The target is ribonuclease VapC.

Target sequence: MDYPVILLDTNVLIAPPAVWPAGAVLGSSIISLAELQHGIRSSASEEIRRNRVHRLAVWRELMDWILFDEHAAESYGELAARVKRLRPQHARSKDIMIAAQAHSLGIPLMTRNARDFEWVEDVVEILEAGD

Starting minibinder sequence: RRRRRRESLEKLLEELADLARRSDDAAFALKVLKVLVKLFALFFDDDDDDDDDDDDLTFAIKIISHFIQYLEFRAENGGESSFAAYVRRRRRQ

The predicted pose of the binder on its target:
């Protein structure tokens, strides 16, 4: 099977694109689930919180949330060392962990902000989500 | 325009129901039912109905239109998603 296999960044789950790559096999990170749970608890209003709860409930029925396993940990060591050498303007730990998962699986990472991953684009393919 | 989006969602929900109805797999049929219940909750927890409906309709259309294919794959492959199968295969190497 030659369909693209793609890992989704958290911001793609929050704001999905209108068009997905043809035949794509989509997956998500347990780190993104943690970020979504944090977003629910940090909501500015009860209305926003309820909407986020319901949207996550839909995603949880349609998504596999890959765990951060030993292979991802090895990739994290490589990528975190790269971040330390390159000193990018902004590289959050969660971004490094998600990129490490994509790196360990040899698959692209789709995001709404490719600039967040400029420091890794030579070793992880970065796909920018459309509108 | 809202009516067109609502009609699109109704078509997608009918496709989901058809998949469940045609399935010999009780686990898959239960999965489809859970998706339908979650989608129902999204639209019928409606204290501020008019403000949220277009965003929620757009969200539902965007994700469901792709994931019908995903659910079909799971039905044909013993409940394992194609993504999970990829991860399992990759980790064997």
């Amino acid at each position: 099977m030659d369909y693209p296999v793609i890992l989704l960044d958290t911001n793609v789950l929050i704001a999905p694109p209108a068009v997905w790559p043809a035949g794509a096999v989509l997956g998500s990170s347990i780190i993104s689930l943690a970020e979504l749970q944090h977003g629910i608890r940090s909501s500015a209003s009860e209305e926003i919180r309820r909407n986020r709860v319901h949207r996550l409930a839909v995603w949880r029925e349609l998504m596999d949330w890959i765990l951060f396993d030993e292979h991802a940990a090895e990739s994290y060591g490589e990528l975190a060392a790269r971040v330390k050498r390159l000193r990018p303007q902004h590289a959050r730990s969660k971004d490094i962990m998600i990129a490490a998962q994509a790196h360990s699986l040899g698959i692209p990472l789709m995001t709404r902000n490719a600039r967040d991953f400029e420091w890794v684009e030579d070793v992880v393919e970065i796909l920018e989500a459309g509108d | 325009r809202r009516r067109r989006r609502r009609e699109s969602l109704e078509k997608l929900l009918e496709e989901l129901a058809d998949l469940a109805r045609r399935s010999d797999d009780a686990a898959f049929a239960l999965k489809v039912l859970k998706v339908l219940v979650k989608l129902f909750a999204l639209f019928f927890d409606d204290d501020d109905d008019d403000d949220d409906d277009d965003d929620d309709l757009t969200f539902a259309i965007k994700i469901i239109s792709h994931f019908i294919q995903y659910l079909e794959f799971r039905a044909e492959n013993g409940g394992e998603s194609s993504f999970a199968a990829y991860v399992r295969r990759r980790r064997r190497q």

All structures and binding outcomes described here are computational predictions, and none comes from an assay.

Problem. Is the p.Phe59Leu mutant predicted to be a stronger binder than the starting design?

Solution. No, it is predicted to be far weaker. Phe59, in the binder's third helix, rests against target Pro16, Arg55 and Trp59. With leucine there, the binder cannot be placed reliably on the target, which suggests that this patch needs the broad aromatic ring. The starting design remains the best design so far.

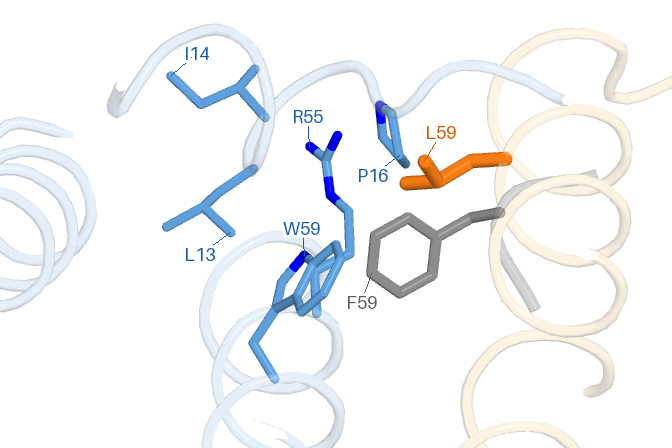
The p.Phe59Leu site, with the old side chain in gray, the new one in orange, and target residues, including Pro16, Arg55 and Trp59, in blue. Dashes in these pictures mark polar contacts in a single prediction; the text counts only contacts that most of the models share.

Problem. Can you tell whether p.Tyr70Arg gives the target a stronger predicted partner than the best design so far?

Solution. No, the predicted partner is equivalent. In the binder's third helix, Tyr70 touches target Leu62 and hydrogen-bonds to target Asp64. Arginine loses the bond and only grazes the leucine, so these contacts seem dispensable, or are offset by shifts elsewhere. Tyrosine stays.

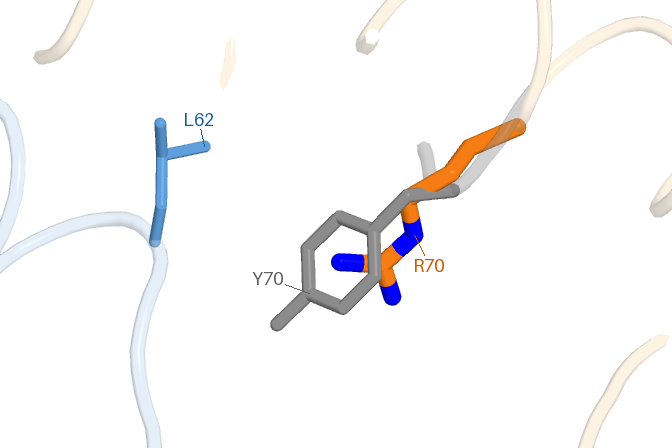
The p.Tyr70Arg site beside target Leu62, with the old binder overlaid on the new pose.

Problem. Is p.Lys62Asn expected to make this binder stickier to the target?

Solution. Yes, it is expected to be stickier. At this third-helix position, both residues lie against target Pro16, Pro17 and Ala18, hydrogen-bond to the backbone of Pro16, and bond through their own backbone to target Trp20. The unchanged contacts do not explain the gain. The mutation is carried forward.

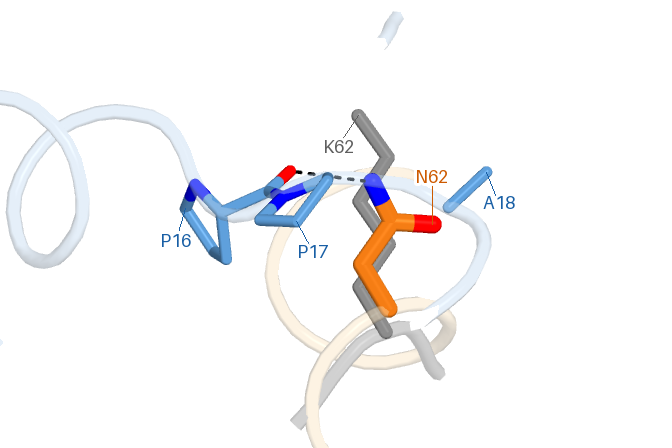
The p.Lys62Asn site with target Pro16, Pro17 and Ala18.

Problem. Is the p.Asn62Arg mutant a stronger binder in the predictions?

Solution. No, it is predicted to bind about as well. Arginine preserves asparagine's contacts with the target loop while bringing a positive charge near target Arg112. Since that is tolerated, charge alone is unlikely to explain why lysine fares worse. Asparagine stays.

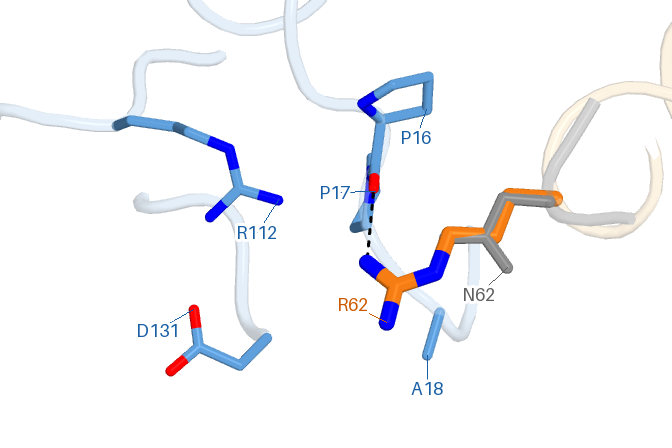
The p.Asn62Arg site with target Pro16, Pro17, Ala18 and Arg112.

Problem. Could you work out whether p.Ser82Tyr gives the target a stronger modelled partner?

Solution. No, it is modelled as an equivalent one. Ser82, in a binder loop, touches target Val25, and the larger tyrosine also reaches target Tyr3 and Val5. Meanwhile, binder Tyr70 loses its contact with target Leu62, so gains and losses may cancel. Serine stays.

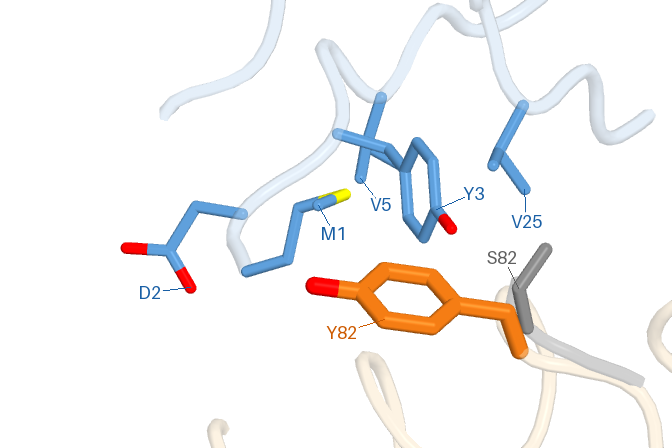
The p.Ser82Tyr site with target Tyr3, Val5 and Val25.

Problem. Are p.Lys38Pro and p.Phe59Glu together predicted to make the binder stickier?

Solution. No, it is predicted to be far less sticky. Lys38, in the binder's second helix, lies against target Ala57 and Val58 and forms a salt bridge with target Glu61, while binder Phe59 covers a largely nonpolar patch. The mutant has no dependable bound arrangement. Proline may disrupt the helix and glutamate may resist burial, but their effects cannot be separated here. Neither is kept.

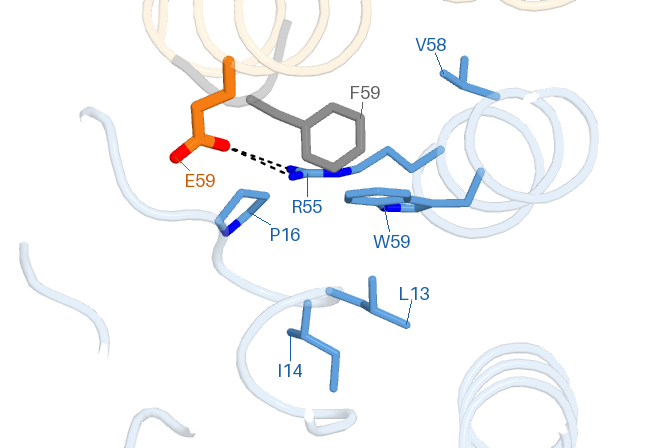
The p.Phe59Glu site with target Pro16, Arg55, Val58 and Trp59.

Problem. Is the p.Arg90Glu mutant computed to be a stronger binder?

Solution. No, it is computed to bind about as well. Arg90, in the binder's fourth helix, leans on target Leu105 and hydrogen-bonds to its backbone. Glutamate merely brushes that residue, suggesting that the bond contributes little overall. Arginine stays.

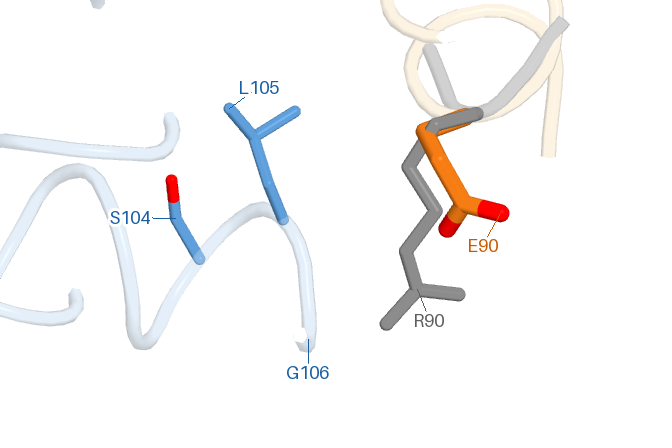
The p.Arg90Glu site with target Ser104, Leu105 and Gly106.

Problem. Can you judge whether p.His66Trp gives the target a stronger predicted partner than the best design so far?

Solution. Yes, the predicted partner is stronger. His66, in the binder's third helix, touches target Leu26 and hydrogen-bonds to the backbone of target Leu62. Tryptophan nestles among target Trp20, Leu26, Leu62 and Met63, and bonds instead to the backbone of target Ala24. Its larger ring probably fills this hydrophobic hollow more completely while still offering a hydrogen-bond donor. The mutation is carried forward.

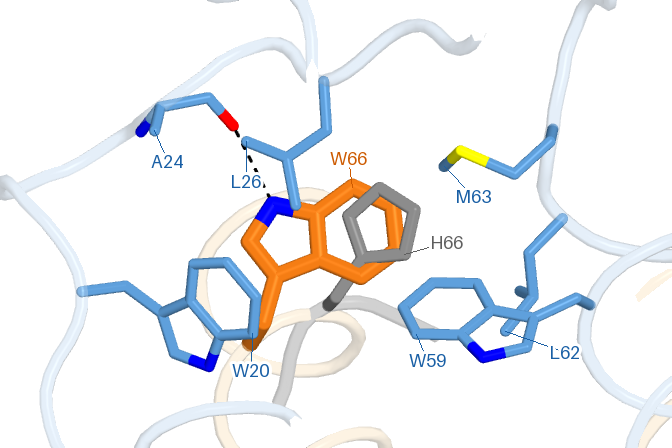
The p.His66Trp site with target Trp20, Ala24, Leu26, Leu62 and Met63.

Problem. Does p.Phe59Glu alone make the modelled binder stickier?

Solution. No, it is modelled as far less sticky. Glutamate forms a salt bridge with target Arg55 but gives up the ring's contacts with target Pro16 and Trp59. Binder Asn62 also loses its backbone bond to target Trp20. A charge pair apparently cannot repay the loss of nonpolar contact here. Phenylalanine stays.

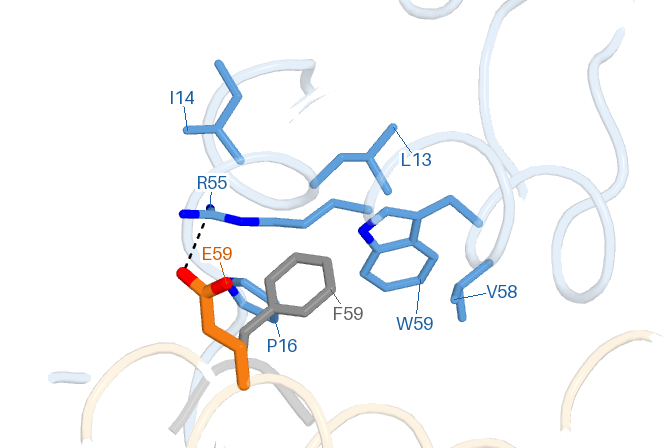
The p.Phe59Glu site with target Leu13, Ile14, Pro16, Arg55 and Trp59.

Problem. Is the mutant with p.Lys38Val and p.Leu39Met predicted to be a stronger binder?

Solution. No, it is predicted to bind about as well. In the binder's second helix, valine loses lysine's salt bridge but still touches target Ala57, Val58 and Glu61. Methionine meets target Val58 just as leucine does. Preserving that surface contact may be enough. Neither mutation is kept.

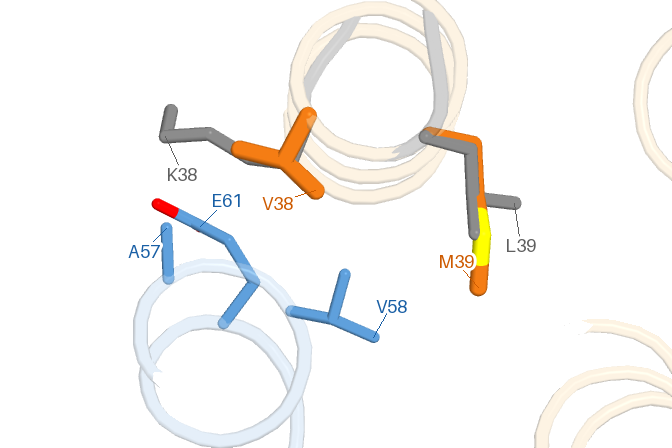
The p.Lys38Val and p.Leu39Met sites with target Ala57, Val58 and Glu61.

Problem. With binder Asn62 and Trp66 now in place, does p.Phe59Leu give the target a stronger computed partner?

Solution. No, the computed partner is weaker. Leucine keeps the contacts with target Pro16 and Arg55 but no longer reaches target Trp59. Being hydrophobic seems insufficient without the size and flat face of the ring. Phenylalanine stays.

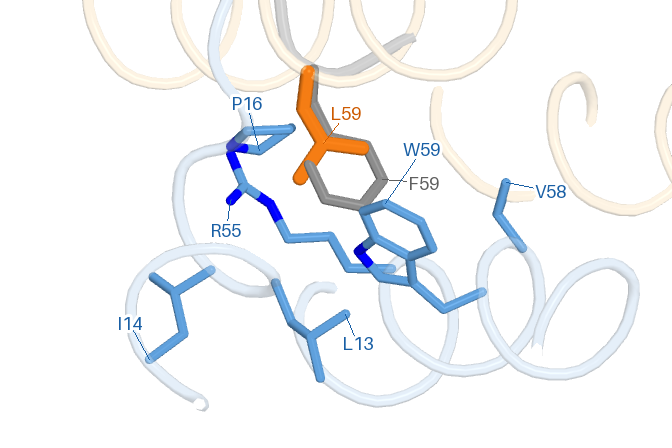
The p.Phe59Leu site with target Pro16, Arg55, Val58 and Trp59.

Problem. Are p.Asn62Tyr and p.Phe73His together expected to make the binder stickier?

Solution. No, it is expected to be less sticky. Tyrosine stays against the target loop but loses asparagine's hydrogen bond to the backbone of target Pro16. Farther along the binder's third helix, histidine keeps phenylalanine's contact with target Tyr3 and adds target Gly23. The lost bond is a plausible cause, though this mutant does not isolate it. Neither mutation is kept.

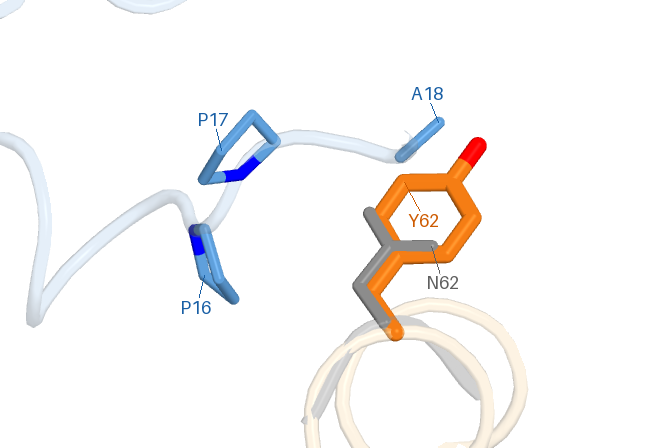
The p.Asn62Tyr site with target Pro16, Pro17 and Ala18.

Problem. Is the mutant with p.Asn62Ile and p.Ala84Val modelled as a stronger binder?

Solution. No, it is modelled as far weaker. Isoleucine still touches the target loop but loses the hydrogen bonds to target Pro16 and Trp20. Valine, in the binder's fourth helix, touches target Asp64 without alanine's backbone bond to it. Binder Trp66 also loses its bond to target Ala24. Either branched side chain might disturb the close fit these bonds require. Neither is kept.

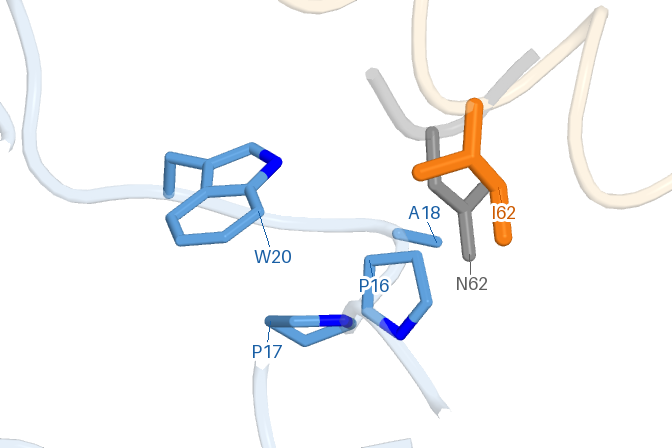
The p.Asn62Ile site with target Pro16, Pro17, Ala18 and Trp20.

Problem. Could you work out whether p.Phe59Gln gives the target a stronger predicted partner?

Solution. No, the predicted partner is far weaker. Glutamine touches target Pro16 and hydrogen-bonds to target Arg55 and the backbone of target Ile14. Like leucine and glutamate, however, it misses target Trp59, and the new polar bonds appear to be a poor exchange for the ring. Phenylalanine stays.

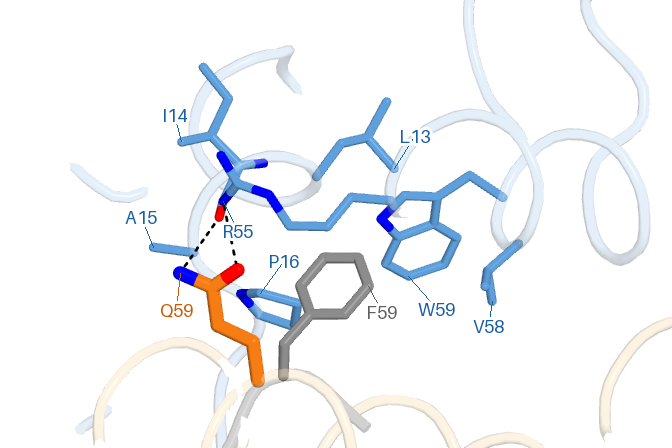
The p.Phe59Gln site with target Ile14, Pro16, Arg55 and Trp59.

Problem. Is p.Ile63Glu computed to make the binder stickier?

Solution. No, it is computed to be far less sticky. Ile63, in the binder's third helix, sits against target Pro16, Val58 and Trp59. Glutamate leaves them for a salt bridge with target Arg55, the binder shifts, and binder Asp56 loses its hydrogen bond to target Asn51. The nonpolar site probably cannot accommodate a charge. Isoleucine stays.

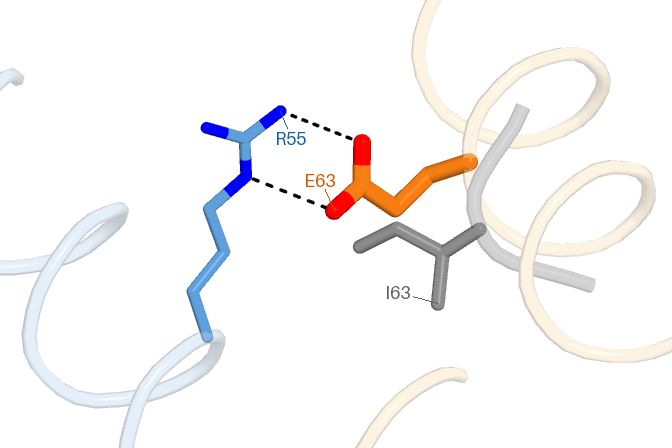
The p.Ile63Glu site beside target Arg55, with the old binder overlaid on the new pose.

Problem. Is the p.Phe73Val mutant predicted to be a stronger binder?

Solution. No, it is predicted to bind about as well. The smaller valine maintains phenylalanine's contact with target Tyr3, so this binder position does not seem to need a ring. Phenylalanine stays.

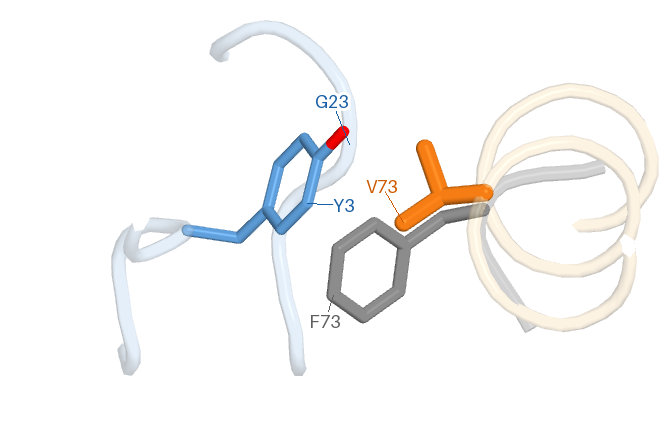
The p.Phe73Val site with target Tyr3 and Gly23.

Problem. Can you tell whether p.Asp47Arg and p.Phe67Tyr together give the target a stronger modelled partner?

Solution. Yes, the modelled partner is stronger. Asp47, in a binder loop, forms a salt bridge with target Arg50, whereas arginine makes no lasting target contact. In the binder's third helix, tyrosine touches target Leu62 as phenylalanine does. Target Glu61 gains contact with binder Val35 but loses its bonds to binder Lys31. These changes do not explain the gain, and neither mutation can be credited alone. Both are carried forward.

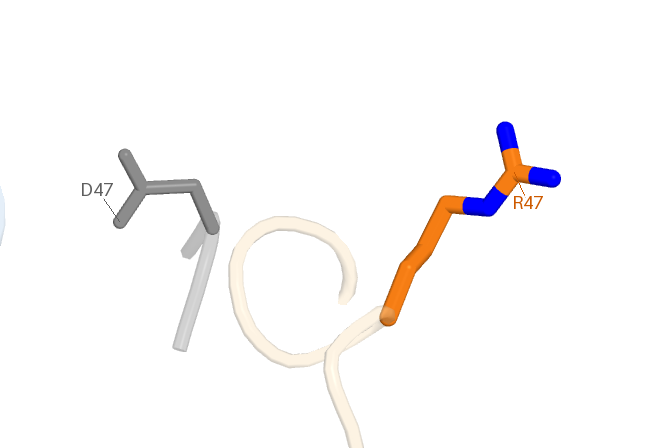
The p.Asp47Arg site, with the old binder overlaid on the new pose and no target residue near enough to draw.

Problem. Is p.Phe73His alone expected to make the binder stickier?

Solution. No, it is expected to be about equally sticky. Phenylalanine now touches target Tyr3 and Gly23, while histidine touches the former and hydrogen-bonds to the backbone of the latter. This tolerance suggests that p.Asn62Tyr is the costly half of the earlier pair, although the surrounding design differs. Phenylalanine stays.

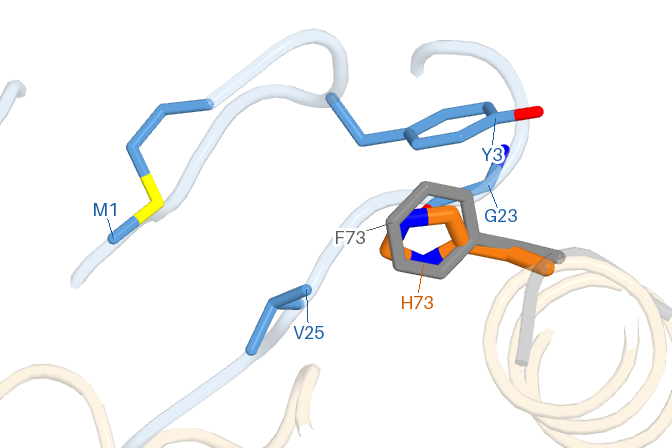
The p.Phe73His site with target Tyr3, Gly23 and Val25.

The best design overall carries p.Asp47Arg, p.Lys62Asn, p.His66Trp and p.Phe67Tyr. It is predicted to bind far better than the starting design, and its interface is modelled with confidence.

Final sequence: RRRRRRESLEKLLEELADLARRSDDAAFALKVLKVLVKLFALFFDDRDDDDDDDDDLTFAINIISWYIQYLEFRAENGGESSFAAYVRRRRRQ

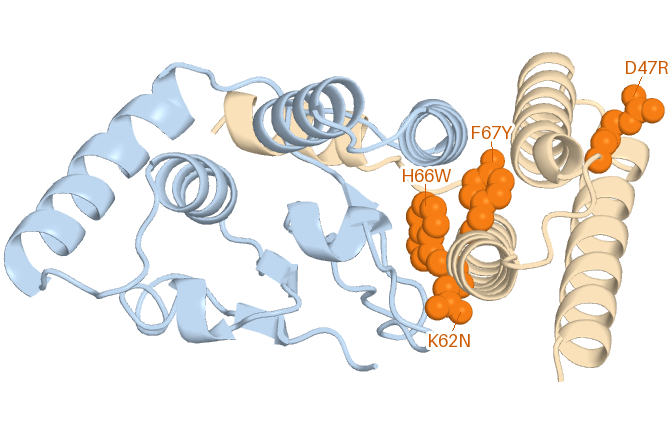
The whole final complex, with the target in pale blue, the binder in pale orange, and side chains that differ from the start as orange spheres.

The predictions favor a binder whose third helix covers the target's nonpolar surface around Pro16, Trp20, Leu26 and Trp59. On the binder, that means an aromatic phenylalanine at position 59, a hydrophobic isoleucine at 63, and a large tryptophan at 66 that also bonds to the target backbone. At binder position 62, they favor asparagine or arginine, which donate a hydrogen bond to the backbone of target Pro16, although lysine shows that this bond is not the whole story. Binder Arg47 and Tyr67 are favored as a pair, for unclear reasons.

Binder positions 70, 73, 82 and 90 tolerate the replacements tried singly, as do 38 and 39 with valine and methionine. Binder Phe83, Tyr86 and Arg91 make broad modelled contact from the fourth helix, but their importance is untested. The predictions argue against a smaller or polar side chain at binder position 59 and an acidic one at 63, even when a new salt bridge or hydrogen bond forms. More tentatively, they argue against bulky replacements at binder position 62 that give up its bond to the target loop.